# Nanobody substitutions against a Hyphomicrobiales short subunit dehydrogenase

A surface that mixes β-strands with helices poses a double problem for a binder. Its polar groups give up water when they are covered and need new partners, while its nonpolar side chains need a close fit. The site considered here is of that kind, with glutamates and glutamines lying among aliphatic and aromatic residues. It belongs to a short subunit dehydrogenase from Hyphomicrobiales, and the sequence used may be a single domain of that protein.

Target sequence: MIKDKVIIITGASSGIGEATAKQLASKGGKVVLGARRIDKLKQISEDIVAAGGQAVYQELDVTNPAHSKAIAALAQESFGRVDAIFLMPASCRHRRFRPLR

Starting nanobody (VHH): EVQLVESGGGLVRAGGSLRLSCAASLRTSDLYQARFGWFRQDPGKEREFVAAIGWATNNTSYPDSVKGRFTISKDNARNAVYLQMNNLKPEDTAVYYCAVRSGGRVDPSLYEYWGQGTQVTVSS

Predicted structure:
Amino acid sequence: MIKDKVIIITGASSGIGEATAKQLASKGGKVVLGARRIDKLKQISEDIVAAGGQAVYQELDVTNPAHSKAIAALAQESFGRVDAIFLMPASCRHRRFRPLR
Amino acid sequence: EVQLVESGGGLVRAGGSLRLSCAASLRTSDLYQARFGWFRQDPGKEREFVAAIGWATNNTSYPDSVKGRFTISKDNARNAVYLQMNNLKPEDTAVYYCAVRSGGRVDPSLYEYWGQGTQVTVSS
Repeated sequence: MIKDKVIIITGASSGIGEATAKQLASKGGKVVLGARRIDKLKQISEDIVAAGGQAVYQELDVTNPAHSKAIAALAQESFGRVDAIFLMPASCRHRRFRPLR
Repeated sequence: EVQLVESGGGLVRAGGSLRLSCAASLRTSDLYQARFGWFRQDPGKEREFVAAIGWATNNTSYPDSVKGRFTISKDNARNAVYLQMNNLKPEDTAVYYCAVRSGGRVDPSLYEYWGQGTQVTVSS
């Protein structure tokens, strides 16, 4: 049922988002990865493609309507349709690290 | 660093054909989600979108003004993009620019790197 479906995933650089994207792609889904960290999205997309899946990615700030419009356009341009949008929670918005020493 | 070099422009009579070439100096890893576009511009006017192709997807797009007459294509071995222009009209006269947008940028119309342009002149 996922095969050939085009799925936009927001928060795709989160641990949950990444795992979801890889699972959907492994089932034949075409995933469109959105998050603020382009470098992380690129790595996830490369992992999916290396495993034989299909993925594209784009910077996405969900609070910016222009970004939402742009990623929908990317999905349409890349895969010809949009079947679903998965709204994943962002990874931790900030992390507290204790300094070493 | 990205370099784009256009060639193939020239003078042609209305109804004729030209093929533009764009040679790109990109690393293979940077091409995966790159999108190449052709644009044209008359002096004193804004640039006009003409054609685009996704490198990995081969998806193409054209405005209605050129659809059916212009074809964008690519050659993986040469890292090159082409614009075949058929049934040329005087209003196609312009400087034609090749441009590329690297993967992951939010604005689908924002191209980061541009060539120098090649002149196409269509006489009636």

Every structure and every effect on binding described here comes from computation, not experiment. Residues are numbered sequentially along each chain, not by an antibody scheme. Each step modifies the best design so far, called the parent, and is judged against it. The starting nanobody has no reliably modelled position on the target.

## Step 1: Thr57→Ser

Benchmarked against the parent, the Thr57→Ser variant ranks about equally for predicted binding. The substitution removes a methyl group from this CDR2 residue and keeps the hydroxyl. Ser57 is modelled against target Glu77, but the parent offers no dependable contacts for comparison. With no evident advantage to serine, Thr57 stays.

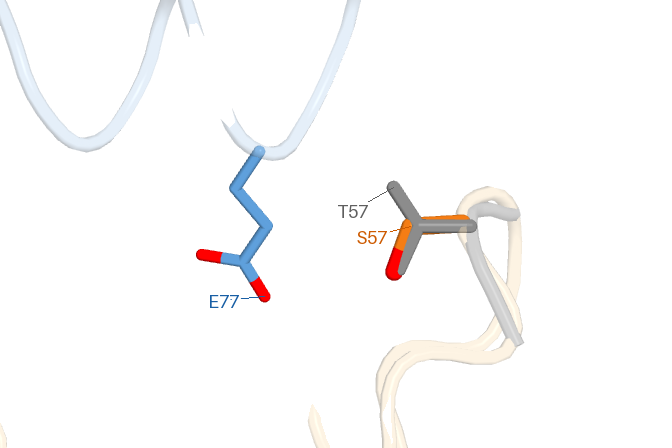
Thr57→Ser near target Glu77, with the old binder laid onto the new pose, the old side chain in gray, the new one in orange and the target residue in blue. Each close-up shows one of several predicted models, with close polar atoms joined by dashes; the description keeps to bonds found in a majority of the models.

## Step 2: Ser29→Thr

With Ser29→Thr, predicted affinity for the target stays about where it was. Threonine adds a methyl group and a β-branch in CDR1. Neither version settles into a trustworthy complex, so there are no contacts to interpret, and the starting design remains the parent.

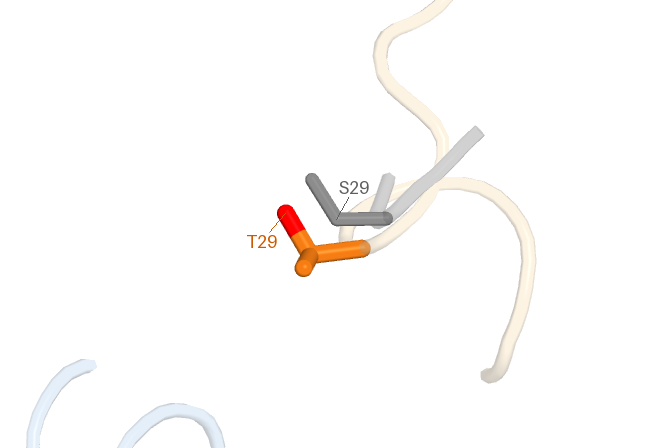
Ser29→Thr, with the old binder laid onto the new pose and no target residue close enough to be drawn.

## Step 3: Gly104→Tyr

The binder with Gly104→Tyr is expected to bind about as avidly as the parent. A large aromatic side chain replaces a flexible CDR3 glycine, yet the placement of the nanobody remains uncertain. Added bulk alone does not appear to help at this position, and tyrosine is not kept.

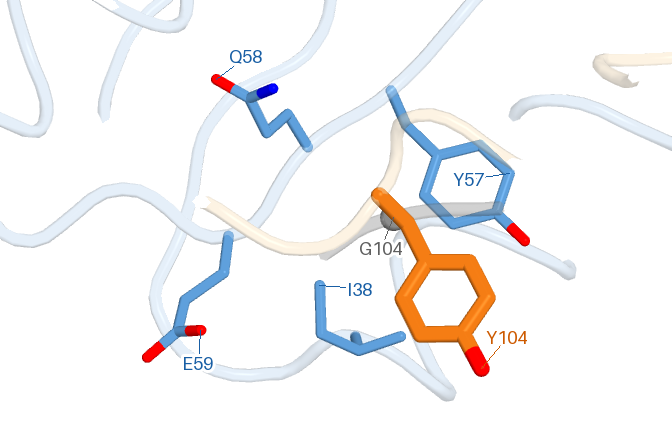
Gly104→Tyr with target Ile38, Tyr57, Gln58 and Glu59.

## Step 4: Gly104→Gln

With Gly104→Gln, the modelled hold of the binder on the target tightens. Where the parent has no defined arrangement, Gln104 now lies against target Ile38 and Tyr57, and its main chain hydrogen-bonds to the main chain of target Glu59, a strand residue.

Glutamine is less flexible in the backbone than glycine and slimmer than tyrosine. It may therefore supply some packing while still letting the loop come close enough to pair with the strand. Gln104 is carried forward.

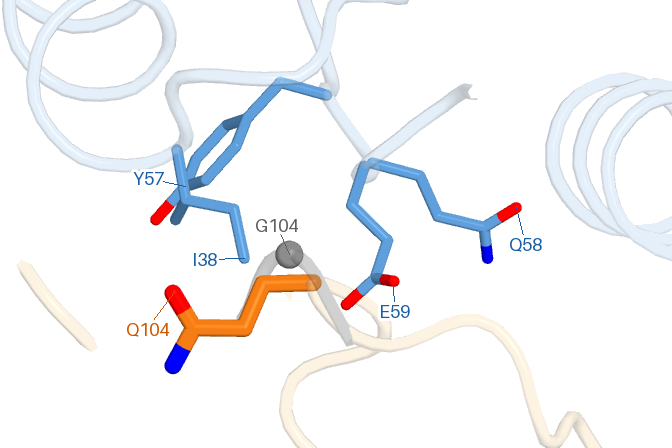
Gly104→Gln with target Ile38, Tyr57, Gln58 and Glu59.

## Step 5: Gln33→Asn

Set against the new parent, the Gln33→Asn variant ranks far lower for predicted binding. In CDR1, Gln33 rests on target Val56 and Tyr57 and hydrogen-bonds to the backbone of that tyrosine. Asparagine has the same amide on a chain shorter by one methylene, and with it the complex is no longer modelled with confidence. Reach probably matters here, and Gln33 is retained.

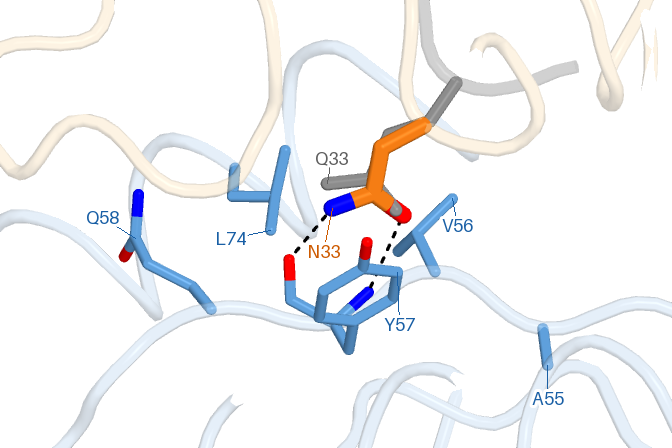
Gln33→Asn with target Ala55, Val56, Tyr57, Gln58 and Leu74.

## Step 6: Gly103→Gln and Gln104→Met

When Gly103→Gln and Gln104→Met are made together, affinity is predicted to decrease. In the parent, the backbone of Gly103 hydrogen-bonds to target Gln58, while its CDR3 neighbour Gln104 engages target Ile38, Tyr57 and Glu59. The variant has no reliable docking geometry. Either the new side chain at 103 or the loss of the amide at 104 could be responsible, and both substitutions are dropped.

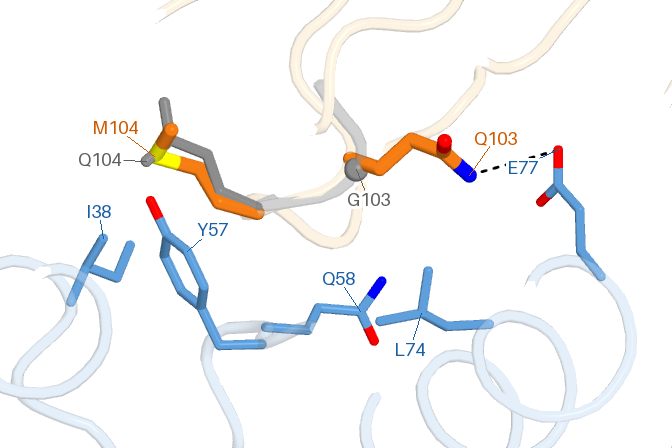
Gly103→Gln and Gln104→Met with target Ile38, Tyr57, Gln58, Leu74 and Glu77.

## Step 7: Arg105→Ser

The binder with Arg105→Ser is expected to bind less avidly than the parent. Arg105 in CDR3 only grazes target Gln58 and Glu59, yet serine leaves the binding mode unresolved. Such light contact does not explain the loss, although a positive charge near the target's Glu59 might help without forming a salt bridge. Arg105 stays.

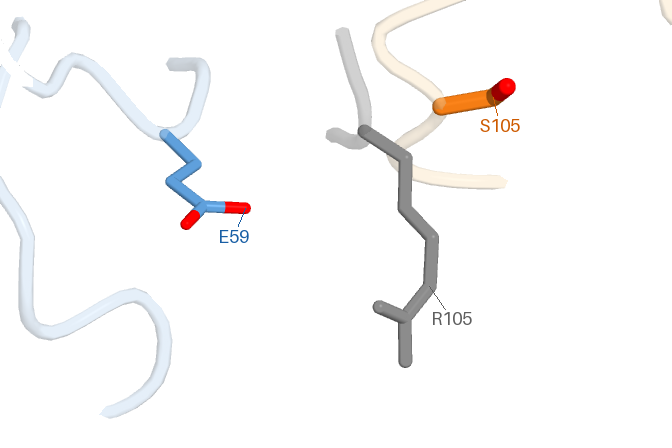
Arg105→Ser beside target Glu59.

## Step 8: Gly103→Pro

With Gly103→Pro, the predicted hold on the target loosens sharply. The glycine backbone hydrogen-bonds to target Gln58, whereas the proline variant cannot be placed with confidence. Proline removes the backbone NH and restricts the angles the chain can adopt, either of which could upset a loop running close to a strand. The parent keeps Gly103.

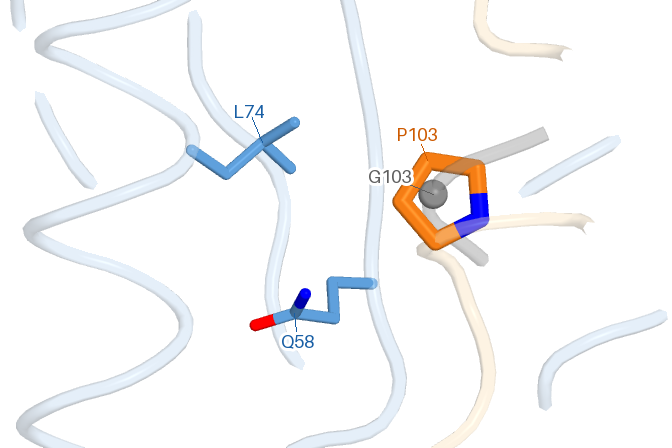
Gly103→Pro with target Gln58 and Leu74.

## Step 9: Arg105→Gln

Compared with the parent, the Arg105→Gln variant ranks far lower for computed binding. Arginine's slight contact with target Gln58 and Glu59 again gives way to an uncertain complex. Glutamine preserves more of the side chain's length than serine does, to no benefit. Both replacements remove the positive charge, which is consistent with an electrostatic role but does not prove one. Arg105 is retained.

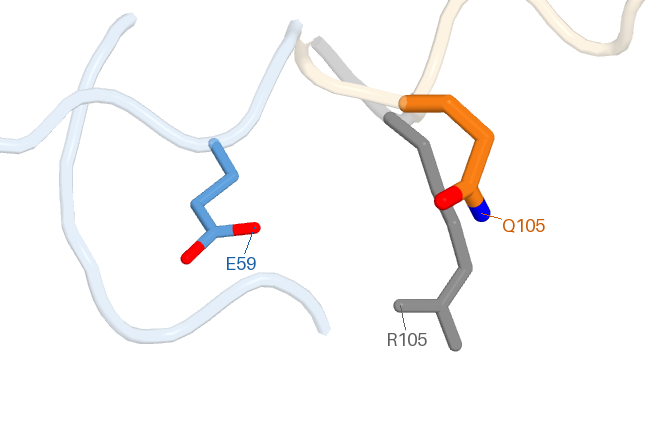
Arg105→Gln beside target Glu59.

## Step 10: Asn59→Arg and Val106→Pro

With Asn59→Arg and Val106→Pro together, predicted affinity increases greatly. In CDR2, Arg59 keeps the hydrogen bond that asparagine makes to the backbone of target Glu77 and extends across target Ser78, Phe79 and Gly80. In CDR3, Val106 touches target Glu59, His67 and Ala70, while Pro106 sits against Gln58, Glu59 and His67. Binder Pro108 takes over the contact with target Ala70, and binder Arg35 loses its salt bridge to target Glu77.

The longer arginine covers more of the helix end, and proline may stiffen CDR3 in a suitable shape. Neither is tested alone, so the gain belongs to the pair. Both are carried forward.

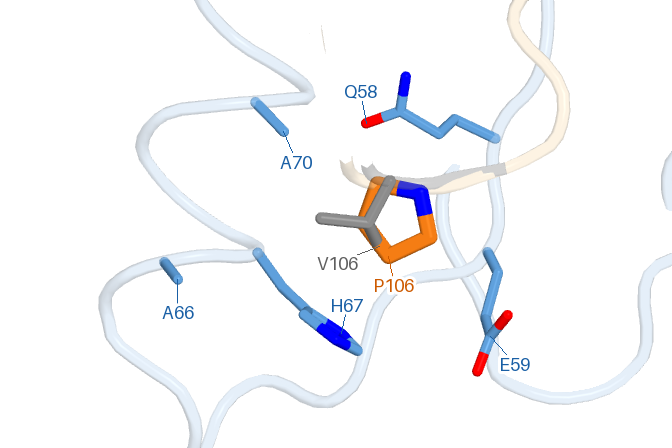
Val106→Pro with target Gln58, Glu59, Ala66, His67 and Ala70.

## Step 11: Gln33→Ala

The binder with Gln33→Ala is predicted to bind far less avidly than the parent. Alanine still touches target Val56 but gives up both the packing against target Tyr57 and the hydrogen bond to its backbone. Elsewhere, binder Arg59 leaves target Phe79 and binder Pro108 leaves target Ala70.

The salt bridge from binder Arg35 to target Glu77 returns without making up the difference. A full-length glutamine seems to help seat the wider interface, and Gln33 stays.

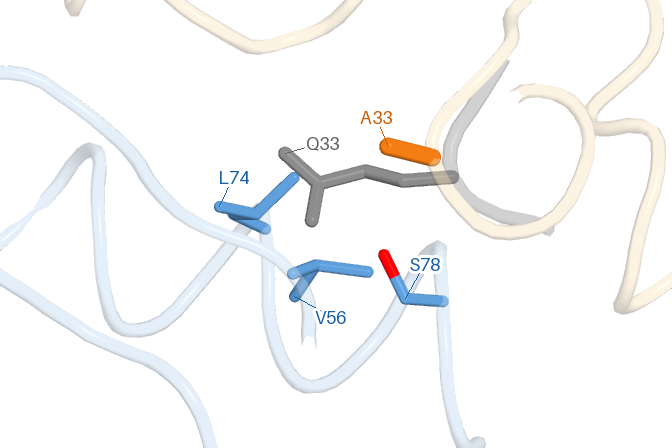
Gln33→Ala with target Val56, Leu74 and Ser78, the old binder laid onto the new pose.

## Step 12: Gly103→Leu

With Gly103→Leu, the computed hold on the target becomes much looser. Leucine preserves the backbone hydrogen bond to target Gln58 and adds a nonpolar contact with target Leu74, and binder Arg35 regains its salt bridge to target Glu77. These apparent gains do not account for the result. A side chain here may strain the loop or hinder its close approach, and Gly103 is kept.

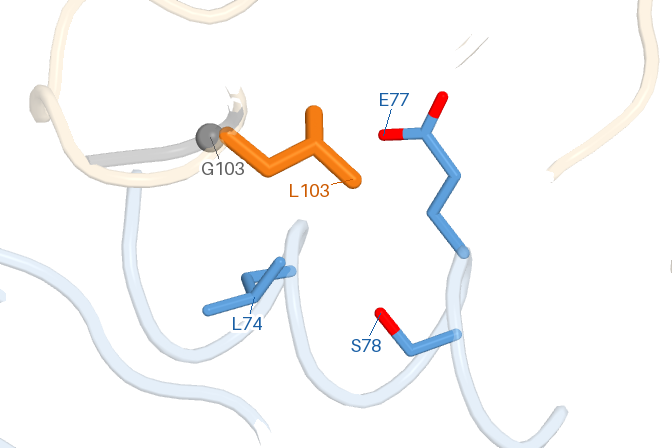
Gly103→Leu with target Leu74, Glu77 and Ser78.

## Step 13: Asp107→Val

Benchmarked against the parent, the Asp107→Val variant ranks far higher for predicted binding. This CDR3 residue merely brushes target Ala70, both before and after. The new contacts arise elsewhere: binder Arg35 hydrogen-bonds to the backbone of target Glu77, and binder Arg101 comes to lie against the same glutamate.

The benefit therefore looks indirect. Removing a carboxylate may ease repulsion from the target's acidic residues or free the binder's arginines to engage them, and β-branched valine may also shape the loop between its flanking prolines. Val107 joins the parent.

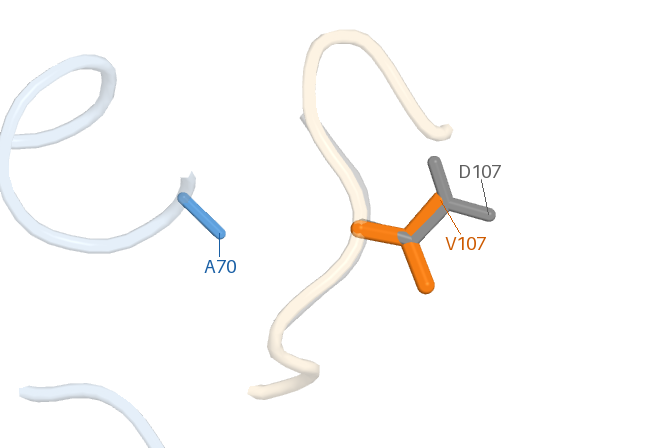
Asp107→Val near target Ala70.

## Step 14: Tyr32→Val

In the case of Tyr32→Val, affinity is predicted to fall steeply. The CDR1 tyrosine leans on Val49 in a target helix, while valine makes only glancing contact with target Ala55. Binder Arg101 also comes away from target Glu77. New contacts from binder Thr57 to target Ser78 and from binder Arg105 to target Ile38 do not compensate. Valine is nonpolar but probably too short to stand in for the ring, so Tyr32 remains.

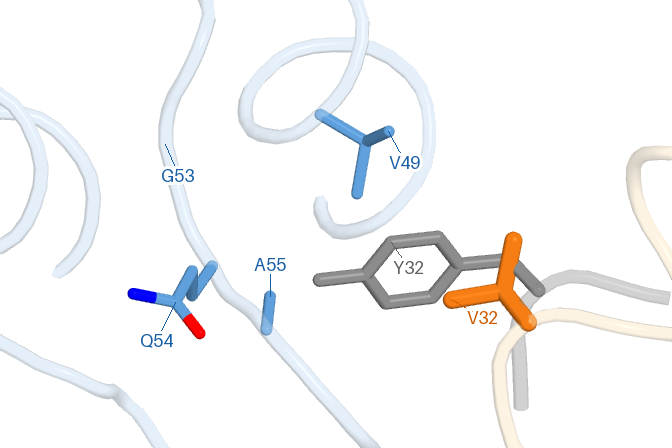
Tyr32→Val with target Val49, Gly53, Gln54 and Ala55.

## Step 15: Arg59→Tyr and Pro108→Tyr

The binder with Arg59→Tyr and Pro108→Tyr is expected to bind much less avidly than the parent. In this parent, Arg59 rests on target Phe79, and tyrosine spreads further, over target Glu77, Ser78, Phe79 and Gly80. Pro108 meets target Ala70, whereas Tyr108 finds no consistent partner. Binder Arg101 loses its packing against target Glu77.

Replacing the proline may disturb CDR3, and replacing the arginine removes a positive charge near an acidic residue. The two effects cannot be separated, and neither substitution is kept.

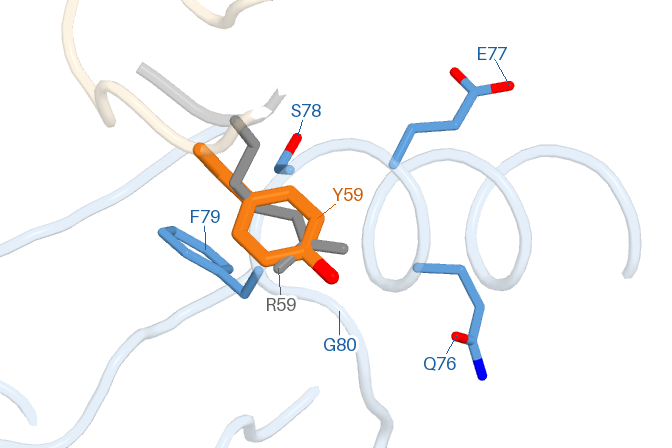
Arg59→Tyr with target Gln76, Glu77, Ser78, Phe79 and Gly80.

## Step 16: Gln33→Asn

With Gln33→Asn, now made in the current parent, the modelled hold on the target loosens. This time asparagine keeps glutamine's contacts with target Val56 and Tyr57, including the hydrogen bond to the backbone. Binder Pro106 loses touch with target Gln58, while binder Arg59 reaches target Gly80 and binder Ser109 hydrogen-bonds to target Glu77.

The local contacts do not explain the decline. One reading, compatible with steps 5 and 11, is that a shorter side chain can reach the strand only if the rest of the binder shifts. Gln33 is retained.

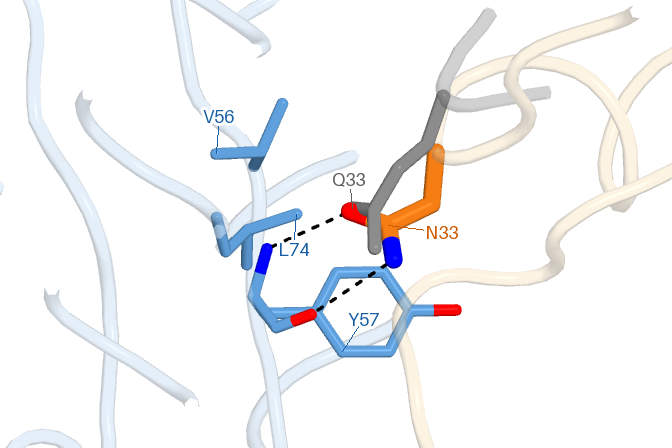
Gln33→Asn with target Val56, Tyr57 and Leu74.

## Step 17: Gly103→Phe

Relative to the parent, the Gly103→Phe variant ranks far lower for predicted binding. Like leucine, phenylalanine keeps the backbone hydrogen bond to target Gln58 and reaches target Leu74. Binder Thr57 also picks up target Ser78. However, binder Arg35 and Arg101 stop packing against target Glu77, and the backbone of binder Arg105 loses a hydrogen bond to target Gln58.

Taken with the proline and leucine variants, this suggests that the loop depends on glycine's small size or backbone freedom. Gly103 stays.

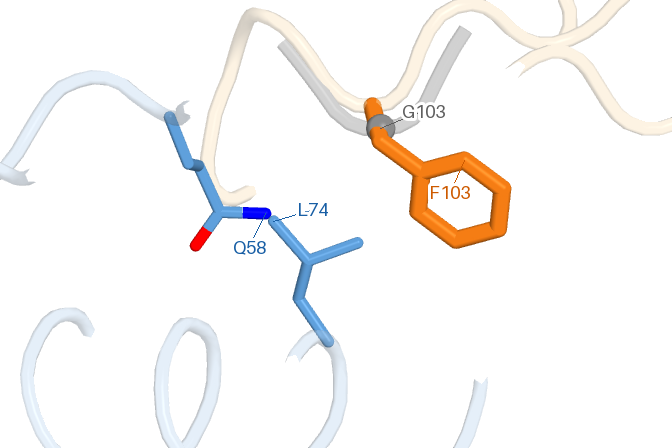
Gly103→Phe with target Gln58 and Leu74.

## Step 18: Arg35→Asn

With Arg35→Asn, computed affinity drops a long way. In CDR1, Arg35 lies along target Glu77 and hydrogen-bonds to its backbone, while the asparagine variant yields no dependable complex. Asparagine can donate hydrogen bonds too, but it lacks the length and charge that probably suit arginine to this glutamate. Arg35 is kept.

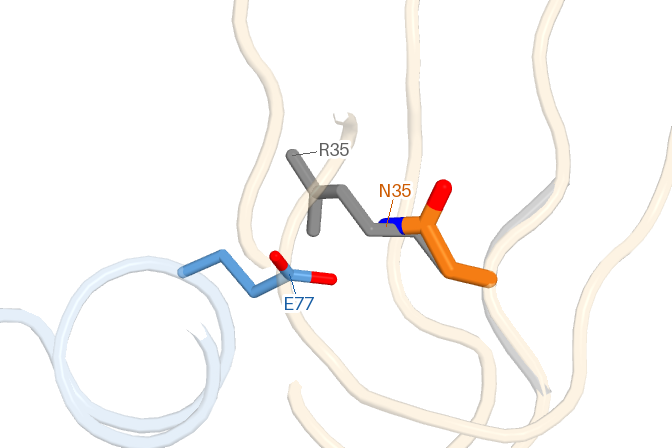
Arg35→Asn near target Glu77, with the variant laid onto the earlier design's pose.

## Step 19: Pro106→Met

The binder with Pro106→Met is predicted to bind far less avidly than the parent. The compact proline ring fits against target Gln58, Glu59 and His67, and with methionine the nanobody's position becomes uncertain. Methionine offers ample nonpolar surface, so the loss more likely reflects shape or backbone restraint. This supports keeping Pro106, although it does not reveal proline's share of the gain in step 10.

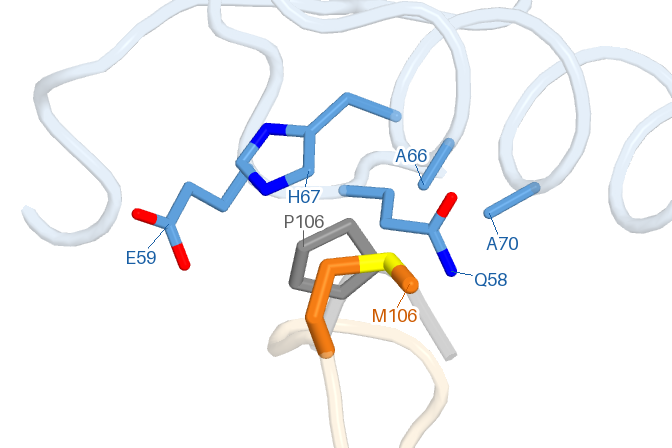
Pro106→Met with target Gln58, Glu59, Ala66, His67 and Ala70.

## The resulting design

The best design is the one formed in step 13, which carries Asn59→Arg, Gly104→Gln, Val106→Pro and Asp107→Val. It ranks far above the starting nanobody for predicted binding, and its interface is modelled with confidence.

Final sequence: EVQLVESGGGLVRAGGSLRLSCAASLRTSDLYQARFGWFRQDPGKEREFVAAIGWATNRTSYPDSVKGRFTISKDNARNAVYLQMNNLKPEDTAVYYCAVRSGQRPVPSLYEYWGQGTQVTVSS

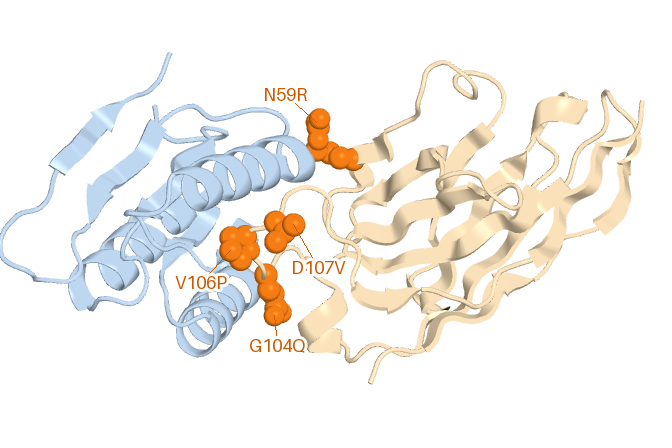
The whole final complex, with the target in pale blue, the binder in pale orange and the side chains that differ from the start as orange spheres.

## What the target asks of a binder

Along the target strand from Val56 to Glu59, the predictions favor hydrogen bonds that involve main-chain atoms, supported by close packing. Glutamine suits binder position 33, where it reaches the backbone of target Tyr57. It also suits position 104, where it lies against target Ile38, hydrogen-bonds to target Tyr57 and pairs backbones with target Glu59. The backbones of binder Gly103 and Arg105 engage target Gln58. Compact prolines at binder positions 106 and 108 extend the interface onto target His67 and Ala70.

Around target Glu77, the predictions favor long, positively charged side chains. Binder Arg35 bonds to its backbone, binder Arg101 forms a salt bridge with it, and binder Arg59 and Thr57 cover nearby target Phe79. Valine is preferred to aspartate at binder position 107, despite making little direct contact. On another helix, target Val49 appears to need the reach of binder Tyr32, and target Lys42 forms a salt bridge with binder Asp30. The roles of binder Asp30 and Arg101 rest on the modelled structure alone, since neither is substituted.

The predictions argue against adding a side chain at binder position 103, shortening those at 32, 33 or 35, exchanging Arg105 for a neutral polar residue, or putting flexible methionine in place of Pro106. Extra contact is not enough on its own, since both variants that reach target Leu74 from position 103 are predicted to bind far more weakly than their glycine parents.